Mutating a minibinder against an HTH arsR-type domain-containing protein

Target, an HTH arsR-type domain-containing protein: MSNQDRLPDVADEACCTPLVQEPLSVDATVELARMFKAMGDPVRLRLLSLVASHAGGEACVCDISGSFDLSQPTISHHLKVLRQAGLLDCERRGTWVYYWVIPAALQQLSSILSSADPTADTLVIA

Starting binder: MSDEVIRKAEEYLPRGAEIIAEILRVLGDDDDDDDDDDEIAELVSGVAAASVFLAIWEVNKAKDDADQ

Modelled complex:
Amino acid sequence: MSNQDRLPDVADEACCTPLVQEPLSVDATVELARMFKAMGDPVRLRLLSLVASHAGGEACVCDISGSFDLSQPTISHHLKVLRQAGLLDCERRGTWVYYWVIPAALQQLSSILSSADPTADTLVIA
Amino acid sequence: MSDEVIRKAEEYLPRGAEIIAEILRVLGDDDDDDDDDDEIAELVSGVAAASVFLAIWEVNKAKDDADQ
């Protein structure tokens, strides 16, 4: 056996997959919480789903309003909350505003929720 | 709701609980007297909604990739 330092030469410390690669900063934690809270409303969840599934990946506010039994100011308020949380972006094109889902935000949420090792799949089906 | 969506959501939820605990530890470093119960409930609801939404979105995305 060679006389090497006691330091582990291998990444054996990675045998347990960490929750995230680095601890979350306070700022990142606040932003993450804001995104989750914005998604925790049934109207906003439906809005996200509608925009994300719309042909071309973009939805005009006029098309969005037609799918809901809510006033346009109420729809616009919910869209603003989603945009301020970093889940949607928008652009005015003439008289209409178009919305789209920010893919990096969805990637971030998916990565965090699926980054740990899968536990055993031997769940008993009731 | 399809079995695949349920399986994906069940995969996300344990991680979601750990994420909730980490967020609460980071943000609750000082002992806040504010609406901790309400904040926890909002966070839990949001993580659950995100887990289901992402599960549906990933399943639909996989179906679109498989279609011609």

All structures and binding effects described here come from computation, not from measurement.

Trial 1. What happens when the binder changes E to K at position 10, R to A at position 15 and L to Q at position 43?

Prediction: The combination is computed to be unfavorable, so the starting design remains the incumbent, the best design so far. Binder A15 keeps target L113 but loses A116, while binder Q43 keeps target A33 but loses F36. Position 10 has no steady contact. A polar amide probably suits the F36 ring less well than leucine does, though shortening R15 may also contribute.

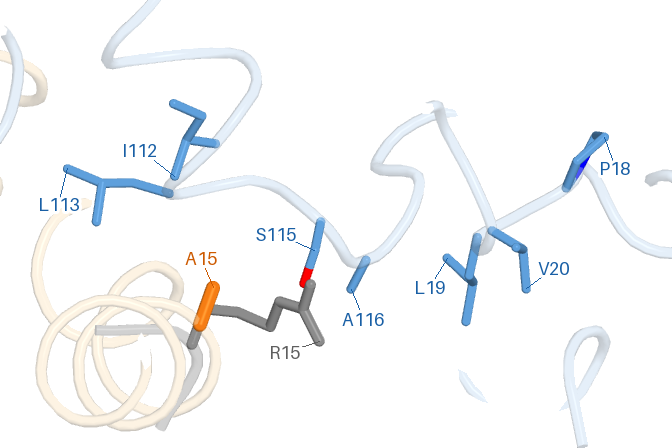
R to A at position 15, with the old side chain gray, the new one orange and target residues, including L113 and A116, blue. The close-ups each come from a single predicted structure, whose polar contacts are dashed; a bond that most other predictions lack is treated as absent in the text.

Trial 2. How does the binder fare with V to I at position 26, D to P at position 34 and L to I at position 54?

Prediction: This set is computed to be roughly neutral, and the incumbent stays. Binder I26 adds target L24 to its contacts with V26 and T29. Binder I54, in helix 2, adds target S110 and L113 to L106 and L109. Loop position 34 has no lasting contact. Touching more of the target does not guarantee better predicted binding.

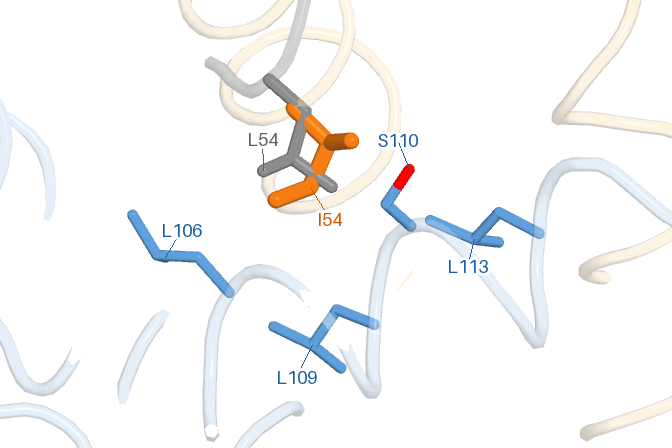
L to I at position 54, beside target L106, L109, S110 and L113.

Trial 3. What follows from V to I at position 26, D to E at position 29 and N to R at position 60?

Prediction: The effect is computed to be about neutral, and nothing is kept. Binder I26 meets target V26 and T29, as valine did. Binder position 29 stays unengaged, and R60 only grazes target S53, so the interface hardly changes.

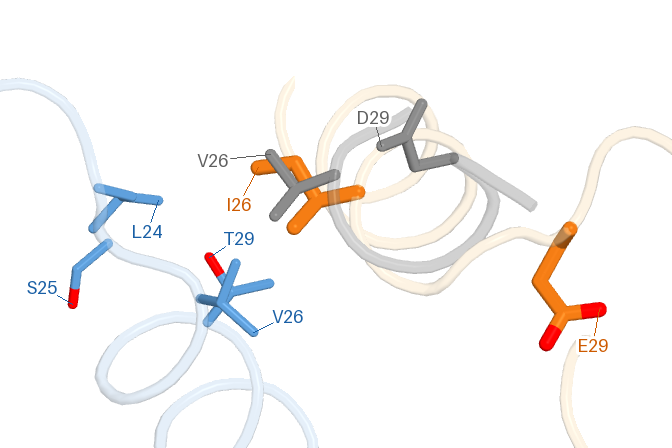
V to I at position 26 and D to E at position 29, with target L24, V26 and T29.

Trial 4. What is the effect of L to R at position 27, A to R at position 41 and D to N at position 67?

Prediction: Together they are computed to be essentially neutral, leaving the incumbent in place. Binder L27 rests against target T29, whereas R27 sits near the likewise positive target K37. Binder I19 gains target L24, which may offset any repulsion. Positions 41 and 67 form no stable contacts.

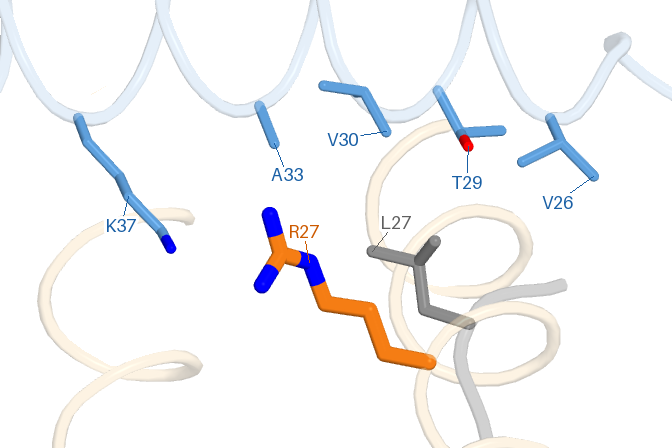
L to R at position 27, with target T29 and K37.

Trial 5. What comes of E to R at position 11, L to I at position 54 and E to D at position 58?

Prediction: The trio is computed to be favorable and gives a new incumbent. Binder E11 only brushes target L113, but R11 hydrogen bonds to the backbone of target S114. Binder I54 again extends to target S110 and L113, and D58 turns a marginal contact with S110 into a hydrogen bond. Elsewhere, binder I19 gains target F36 and binder E42 loses target K37. Since I54 appears in a neutral set in trial 2, the hydrogen bonds are plausible contributors, but no mutation is isolated.

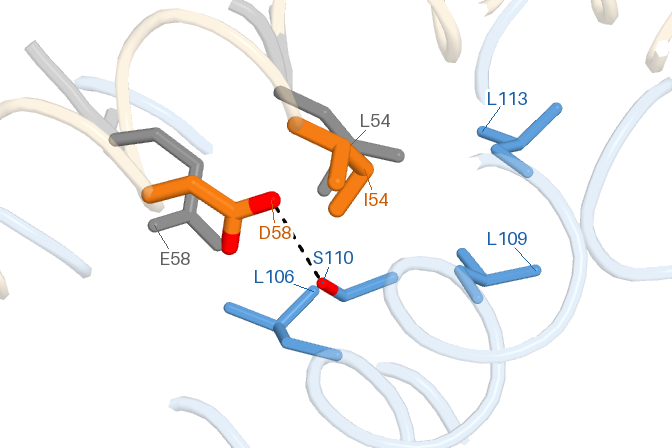
L to I at position 54 and E to D at position 58, with target L109, S110 and L113.

Trial 6. How does the incumbent respond to E to I at position 18, G to A at position 46 and F to I at position 53?

Prediction: These mutations are computed to be strongly unfavorable and are dropped. No reliable binding arrangement emerges, so only the old contacts offer clues. Binder E18 lies against target L19, binder G46 skims target F36, M39 and G40, and binder F53 nestles among target M39, L45, L48, S49 and L106. Isoleucine may underfill that largely hydrophobic pocket, and even a methyl group at position 46 may crowd the target.

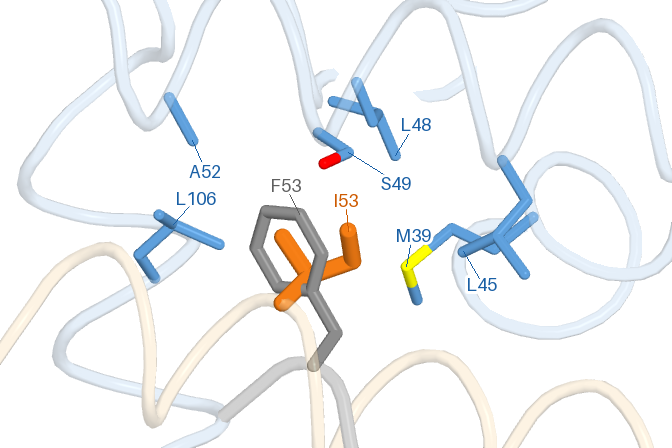
F to I at position 53, among target M39, L45, L48, S49 and L106.

Trial 7. What about Y to L at position 12, E to D at position 22 and G to Y at position 46?

Prediction: This variant is computed to be highly unfavorable, and the incumbent stands. The binder can no longer be placed with confidence. In the incumbent, Y12 covers target L113 and S114, and E22 touches target L24. A tyrosine probably cannot fit where binder G46 approaches the target helix, although losing the Y12 ring could also matter.

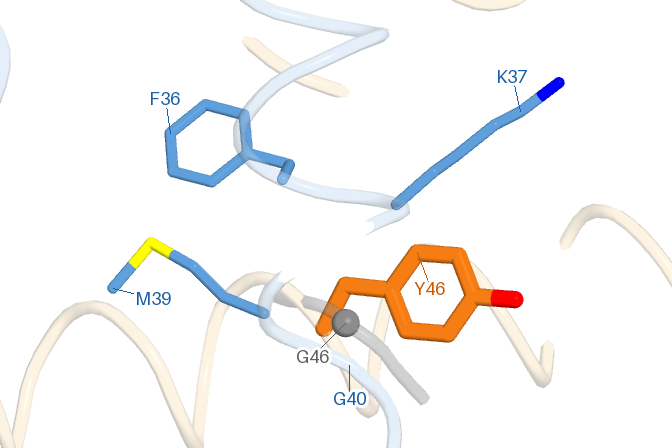
G to Y at position 46, with target F36, K37, M39 and G40.

Trial 8. Where do G to I at position 16, R to Y at position 25 and W to V at position 57 lead?

Prediction: The result is computed to be unfavorable and is set aside. Binder W57 lies against target L106 and Q107, while V57 scarcely reaches L106, suggesting that valine is too small. Binder I16 loses glycine's faint contact with target L113, and position 25 remains unengaged. Binder R11 and Y12 also lose their respective hydrogen bond and packing with target S114, so the cost may be spread across both helices.

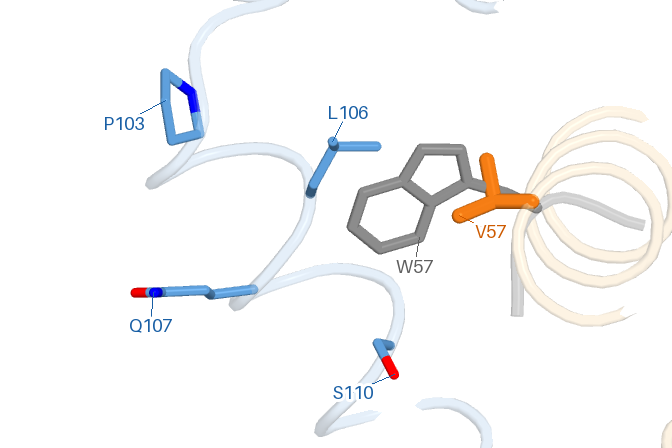
W to V at position 57, near target L106 and Q107.

Trial 9. What happens with R to T at position 15, R to L at position 25 and L to P at position 43?

Prediction: The change is computed to be strongly unfavorable, yields no dependable model of the complex and is discarded. In the incumbent, R15 touches target L113 and hydrogen bonds to the S115 backbone, while binder L43 covers target A33 and F36. Proline probably disrupts helix 2, and threonine lacks arginine's reach. Position 25 has no steady contact to lose.

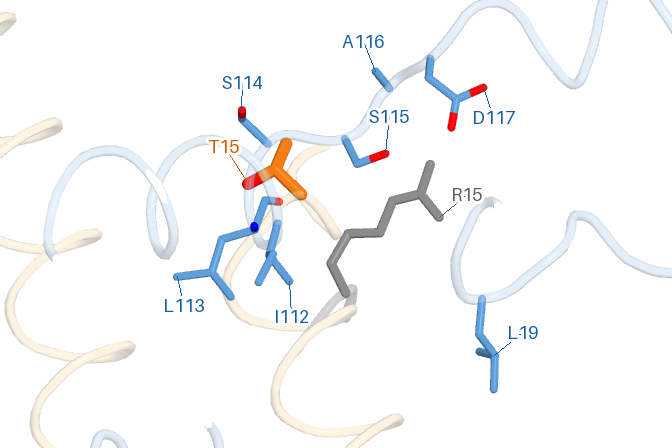
R to T at position 15, with the variant overlaid on the incumbent's pose near target L113 and S115.

Trial 10. How do D to P at position 3, D to M at position 35 and W to Y at position 57 affect the design?

Prediction: They are computed to be favorable, and all three enter the incumbent. Binder Y57 gives up target Q107 but holds L106 more fully than valine does, suggesting that a smaller aromatic ring suffices. Positions 3 and 35 have no steady contacts. Binder E42 regains target K37 and binder S45 gains target G40, while binder F53 loses target L45. These shifts do not clearly explain the gain.

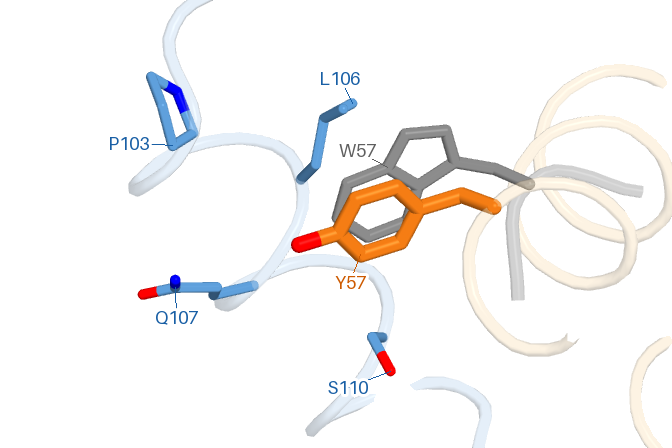
W to Y at position 57, near target L106 and Q107.

Trial 11. What results from R to Q at position 15, E to Y at position 22 and E to I at position 39?

Prediction: The set is computed to be unfavorable and is not adopted. Binder Q15 adds hydrogen bonds to target S115 and the I112 backbone, and binder Y22 adds one to the backbone of target L24. However, I39 cannot form the salt bridge that binder E39 makes with target K37. That lost charge pair may outweigh the new bonds.

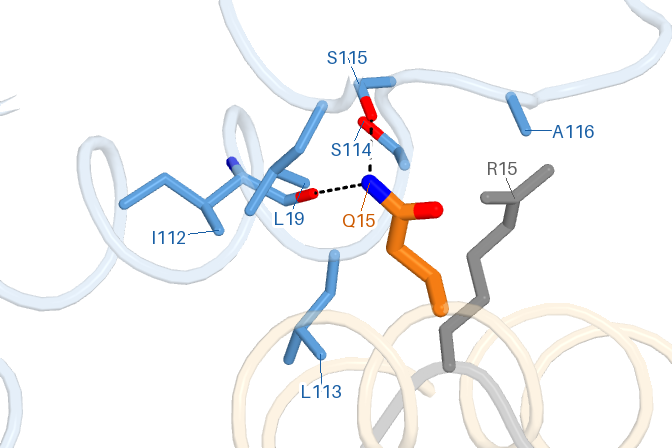
R to Q at position 15, with target L19, I112, L113 and S115.

Trial 12. What is expected of M to D at position 35, I to L at position 54 and A to D at position 66?

Prediction: This combination is computed to be very unfavorable, so the incumbent holds. Binder L54 keeps target L109, S110 and L113 but loses L106. Binder D58 loses its hydrogen bond to target S110, and binder L43 loses target F36. Isoleucine may seat helix 2 better in this background. Neither new aspartate has a steady contact, but extra negative charge on an already acidic binder could also count.

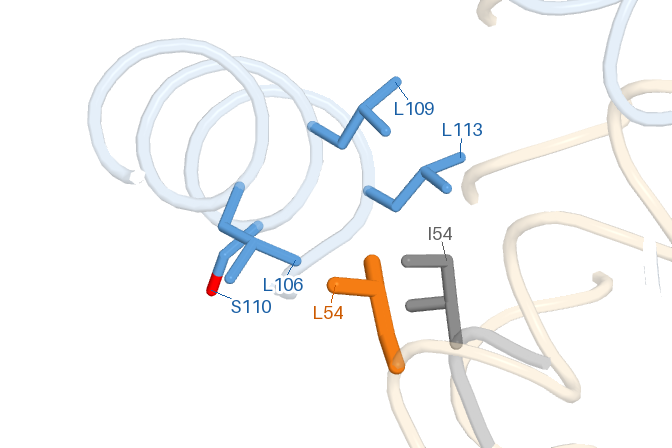
I to L at position 54, beside target L106, L109, S110 and L113.

Trial 13. How does the binder fare with E to V at position 18, E to D at position 42 and L to Y at position 43?

Prediction: The variant is computed to be strongly unfavorable and is dropped. Binder Y43 lies against target A33 and K37 instead of F36, and the shorter binder D42 hardly reaches K37. Position 18 is unengaged either way. As in trial 1, replacing leucine removes a contact with target F36, which may explain part of the loss.

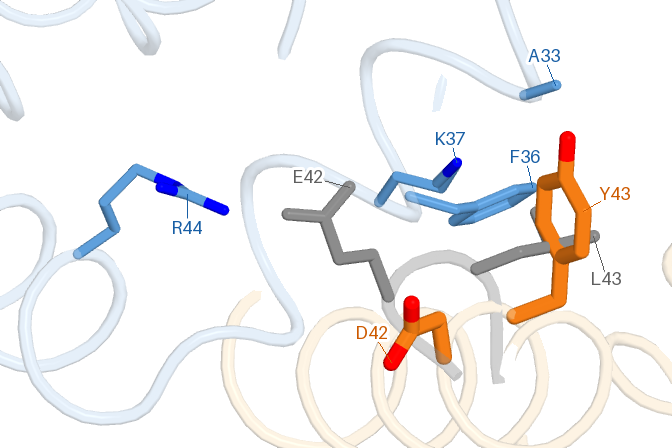
L to Y at position 43 and E to D at position 42, with target A33, F36 and K37.

Trial 14. What follows from E to Q at position 18, V to I at position 26 and G to R at position 28?

Prediction: These helix 1 mutations are computed to be favorable and are carried forward. Binder I26 retains valine's contacts with target V26 and T29, while positions 18 and 28 have no steady partners. Binder D33 gains target V30, binder F53 regains target L45, and binder S45 loses target G40. The contacts offer no clear cause, and I26 appears earlier in neutral sets. Reduced negative charge or a steadier helix without glycine might help.

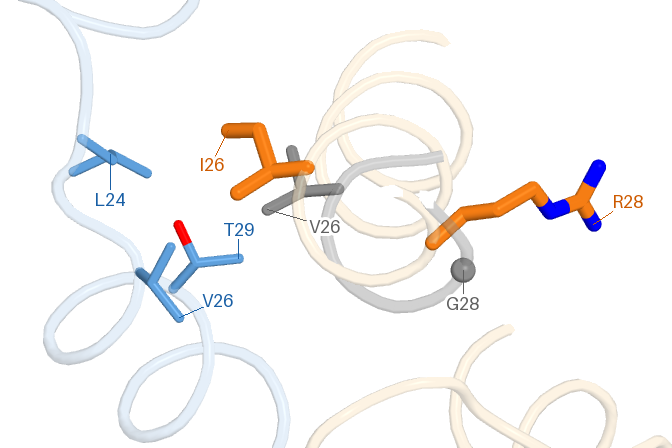
V to I at position 26 and G to R at position 28, with target L24, V26 and T29.

Trial 15. What is the effect of E to A at position 22, E to D at position 42 and V to I at position 47?

Prediction: It is computed to be highly unfavorable, and the incumbent is unchanged. Binder A22 nearly loses glutamate's contact with target L19, and binder D33 leaves target V30. Binder D42 and I47 still meet target K37 and F36, respectively, so the contacts poorly explain so large a drop. Isoleucine might crowd F36, and D42 is suspect because trial 13 also contains it.

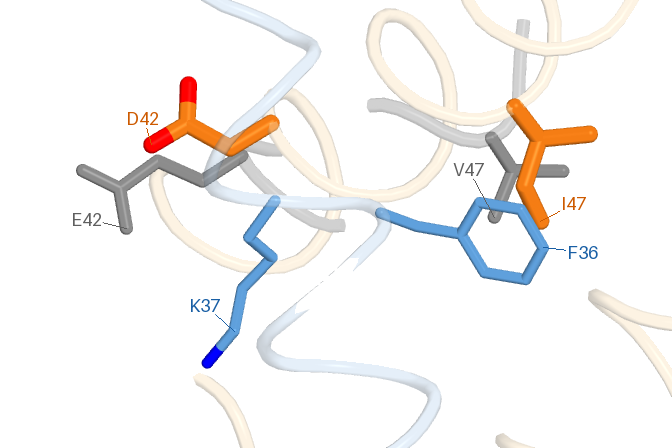
E to D at position 42 and V to I at position 47, with target F36 and K37.

Trial 16. What comes of I to M at position 19, L to Y at position 43 and G to M at position 46?

Prediction: Together they are computed to be strongly unfavorable, with no trustworthy placement of the binder, and none is kept. The incumbent's I19 sits among target L19, F36, I112 and L113, and its L43 and G46 also border F36. Longer or bulkier side chains all around this ring probably overfill the space.

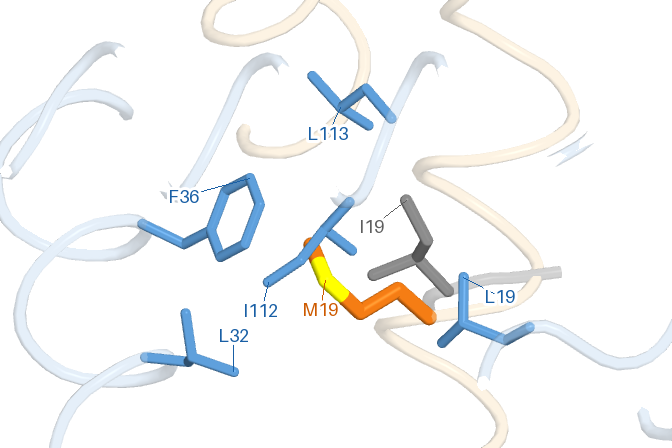
I to M at position 19, among target L19, F36, I112 and L113.

Trial 17. What about R to K at position 11, I to W at position 23 and A to G at position 49?

Prediction: This set is computed to be very unfavorable and is discarded, its bound geometry uncertain. The incumbent's I23 fits against target T29, L32, A33 and F36, where tryptophan may be too large. Glycine would remove the binder A49 methyl group that touches target L45, and lysine may not reproduce the bond from binder R11 to target S114.

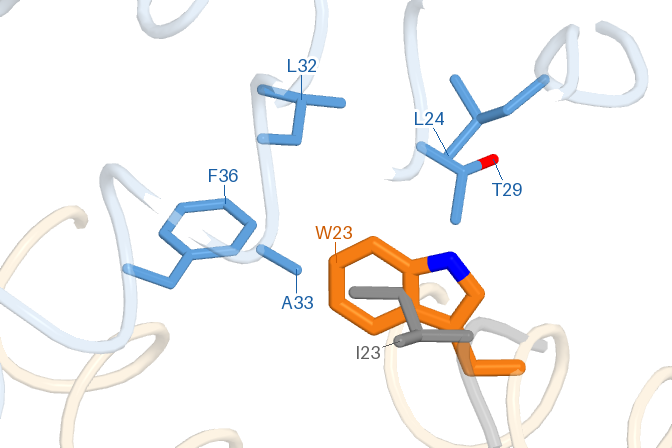
I to W at position 23, with target T29, L32, A33 and F36.

Trial 18. How does the incumbent respond to I to T at position 26, D to E at position 30 and D to E at position 58?

Prediction: The mutations are computed to be unfavorable and are left behind. All three positions keep their partners: binder T26 meets target V26 and T29, binder E30 meets target V26, and binder E58 hydrogen bonds to target S110. Elsewhere, binder R15 and D33 lose packing against target S115 and V30, respectively. Polar threonine may suit target V26 less well, but the cause is unclear.

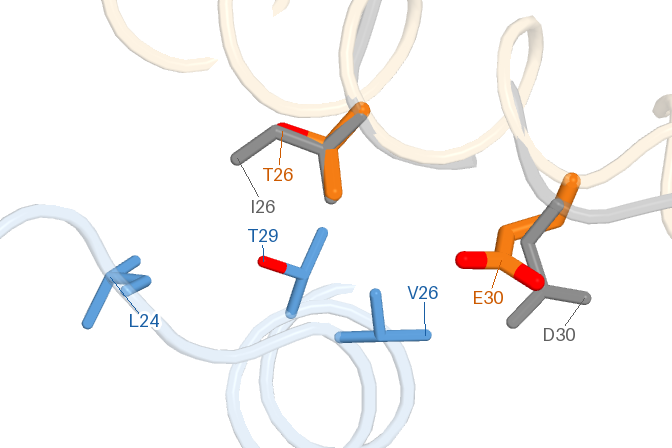
I to T at position 26 and D to E at position 30, with target V26 and T29.

Trial 19. What happens with Y to F at position 12, I to V at position 23 and S to A at position 45?

Prediction: The outcome is computed to be strongly unfavorable, and the incumbent stays. Binder F12 preserves the contacts with target L113 and S114, and binder A45 settles against target G40. Binder V23, however, keeps only target T29, losing L32, A33 and F36. An underfilled hydrophobic patch is a likely cause, although binder R15 also loses its hydrogen bond to target S115.

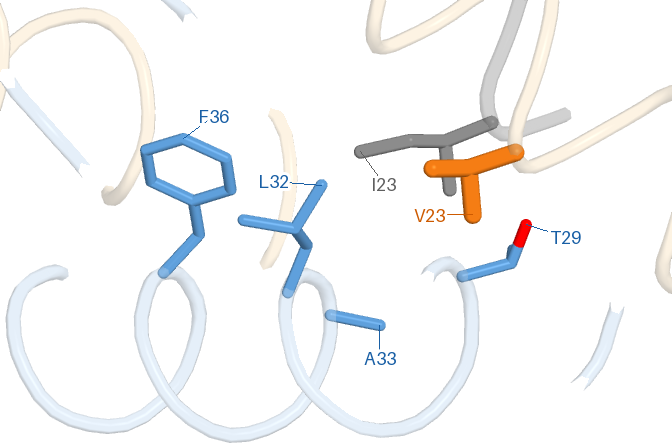
I to V at position 23, with target T29, L32, A33 and F36.

The best design overall comes from trial 14 and also carries the mutations of trials 5 and 10. Relative to the start, it is computed to be strongly favorable, with a confidently predicted interface.

Final binder: MSPEVIRKAERYLPRGAQIIAEILRILRDDDDDDMDDDEIAELVSGVAAASVFIAIYDVNKAKDDADQ

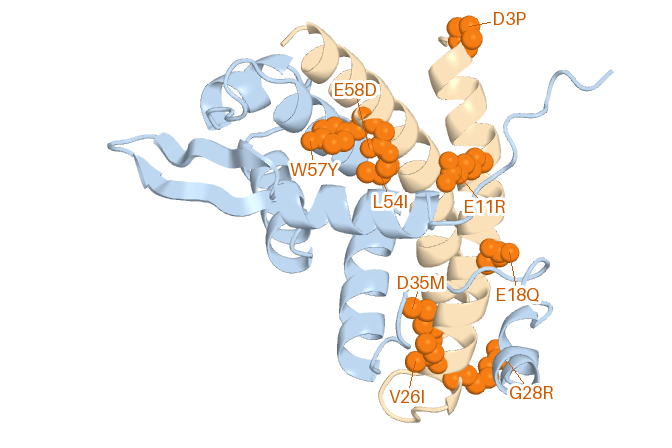
The whole final complex, with the target pale blue, the binder pale orange and side chains that differ from the start as orange spheres.

For this target, the predictions favor two helices presenting a closely fitted hydrophobic face, though each preference is inferred from mutations made in groups. Binder I19, I23, L43 and V47 surround target F36 with medium-sized aliphatic side chains, while small G46, A49 and A50 allow a close approach. Binder F53 fills the pocket by target M39 and L48, binder I54 covers target L109 and L113, and an aromatic residue at position 57 covers target L106.

Around that core, the predictions favor glutamates at binder positions 39 and 42 beside target K37, and a nonpolar residue at position 26. Binder R11, R15 and D58 supply hydrogen bonds to target S114, S115 and S110, respectively, with the binder Y12 ring against target L113. The models argue against any side chain at position 46, a larger or smaller residue at 23, glutamine, proline or tyrosine at 43, and loss of the rings at 53 and 57.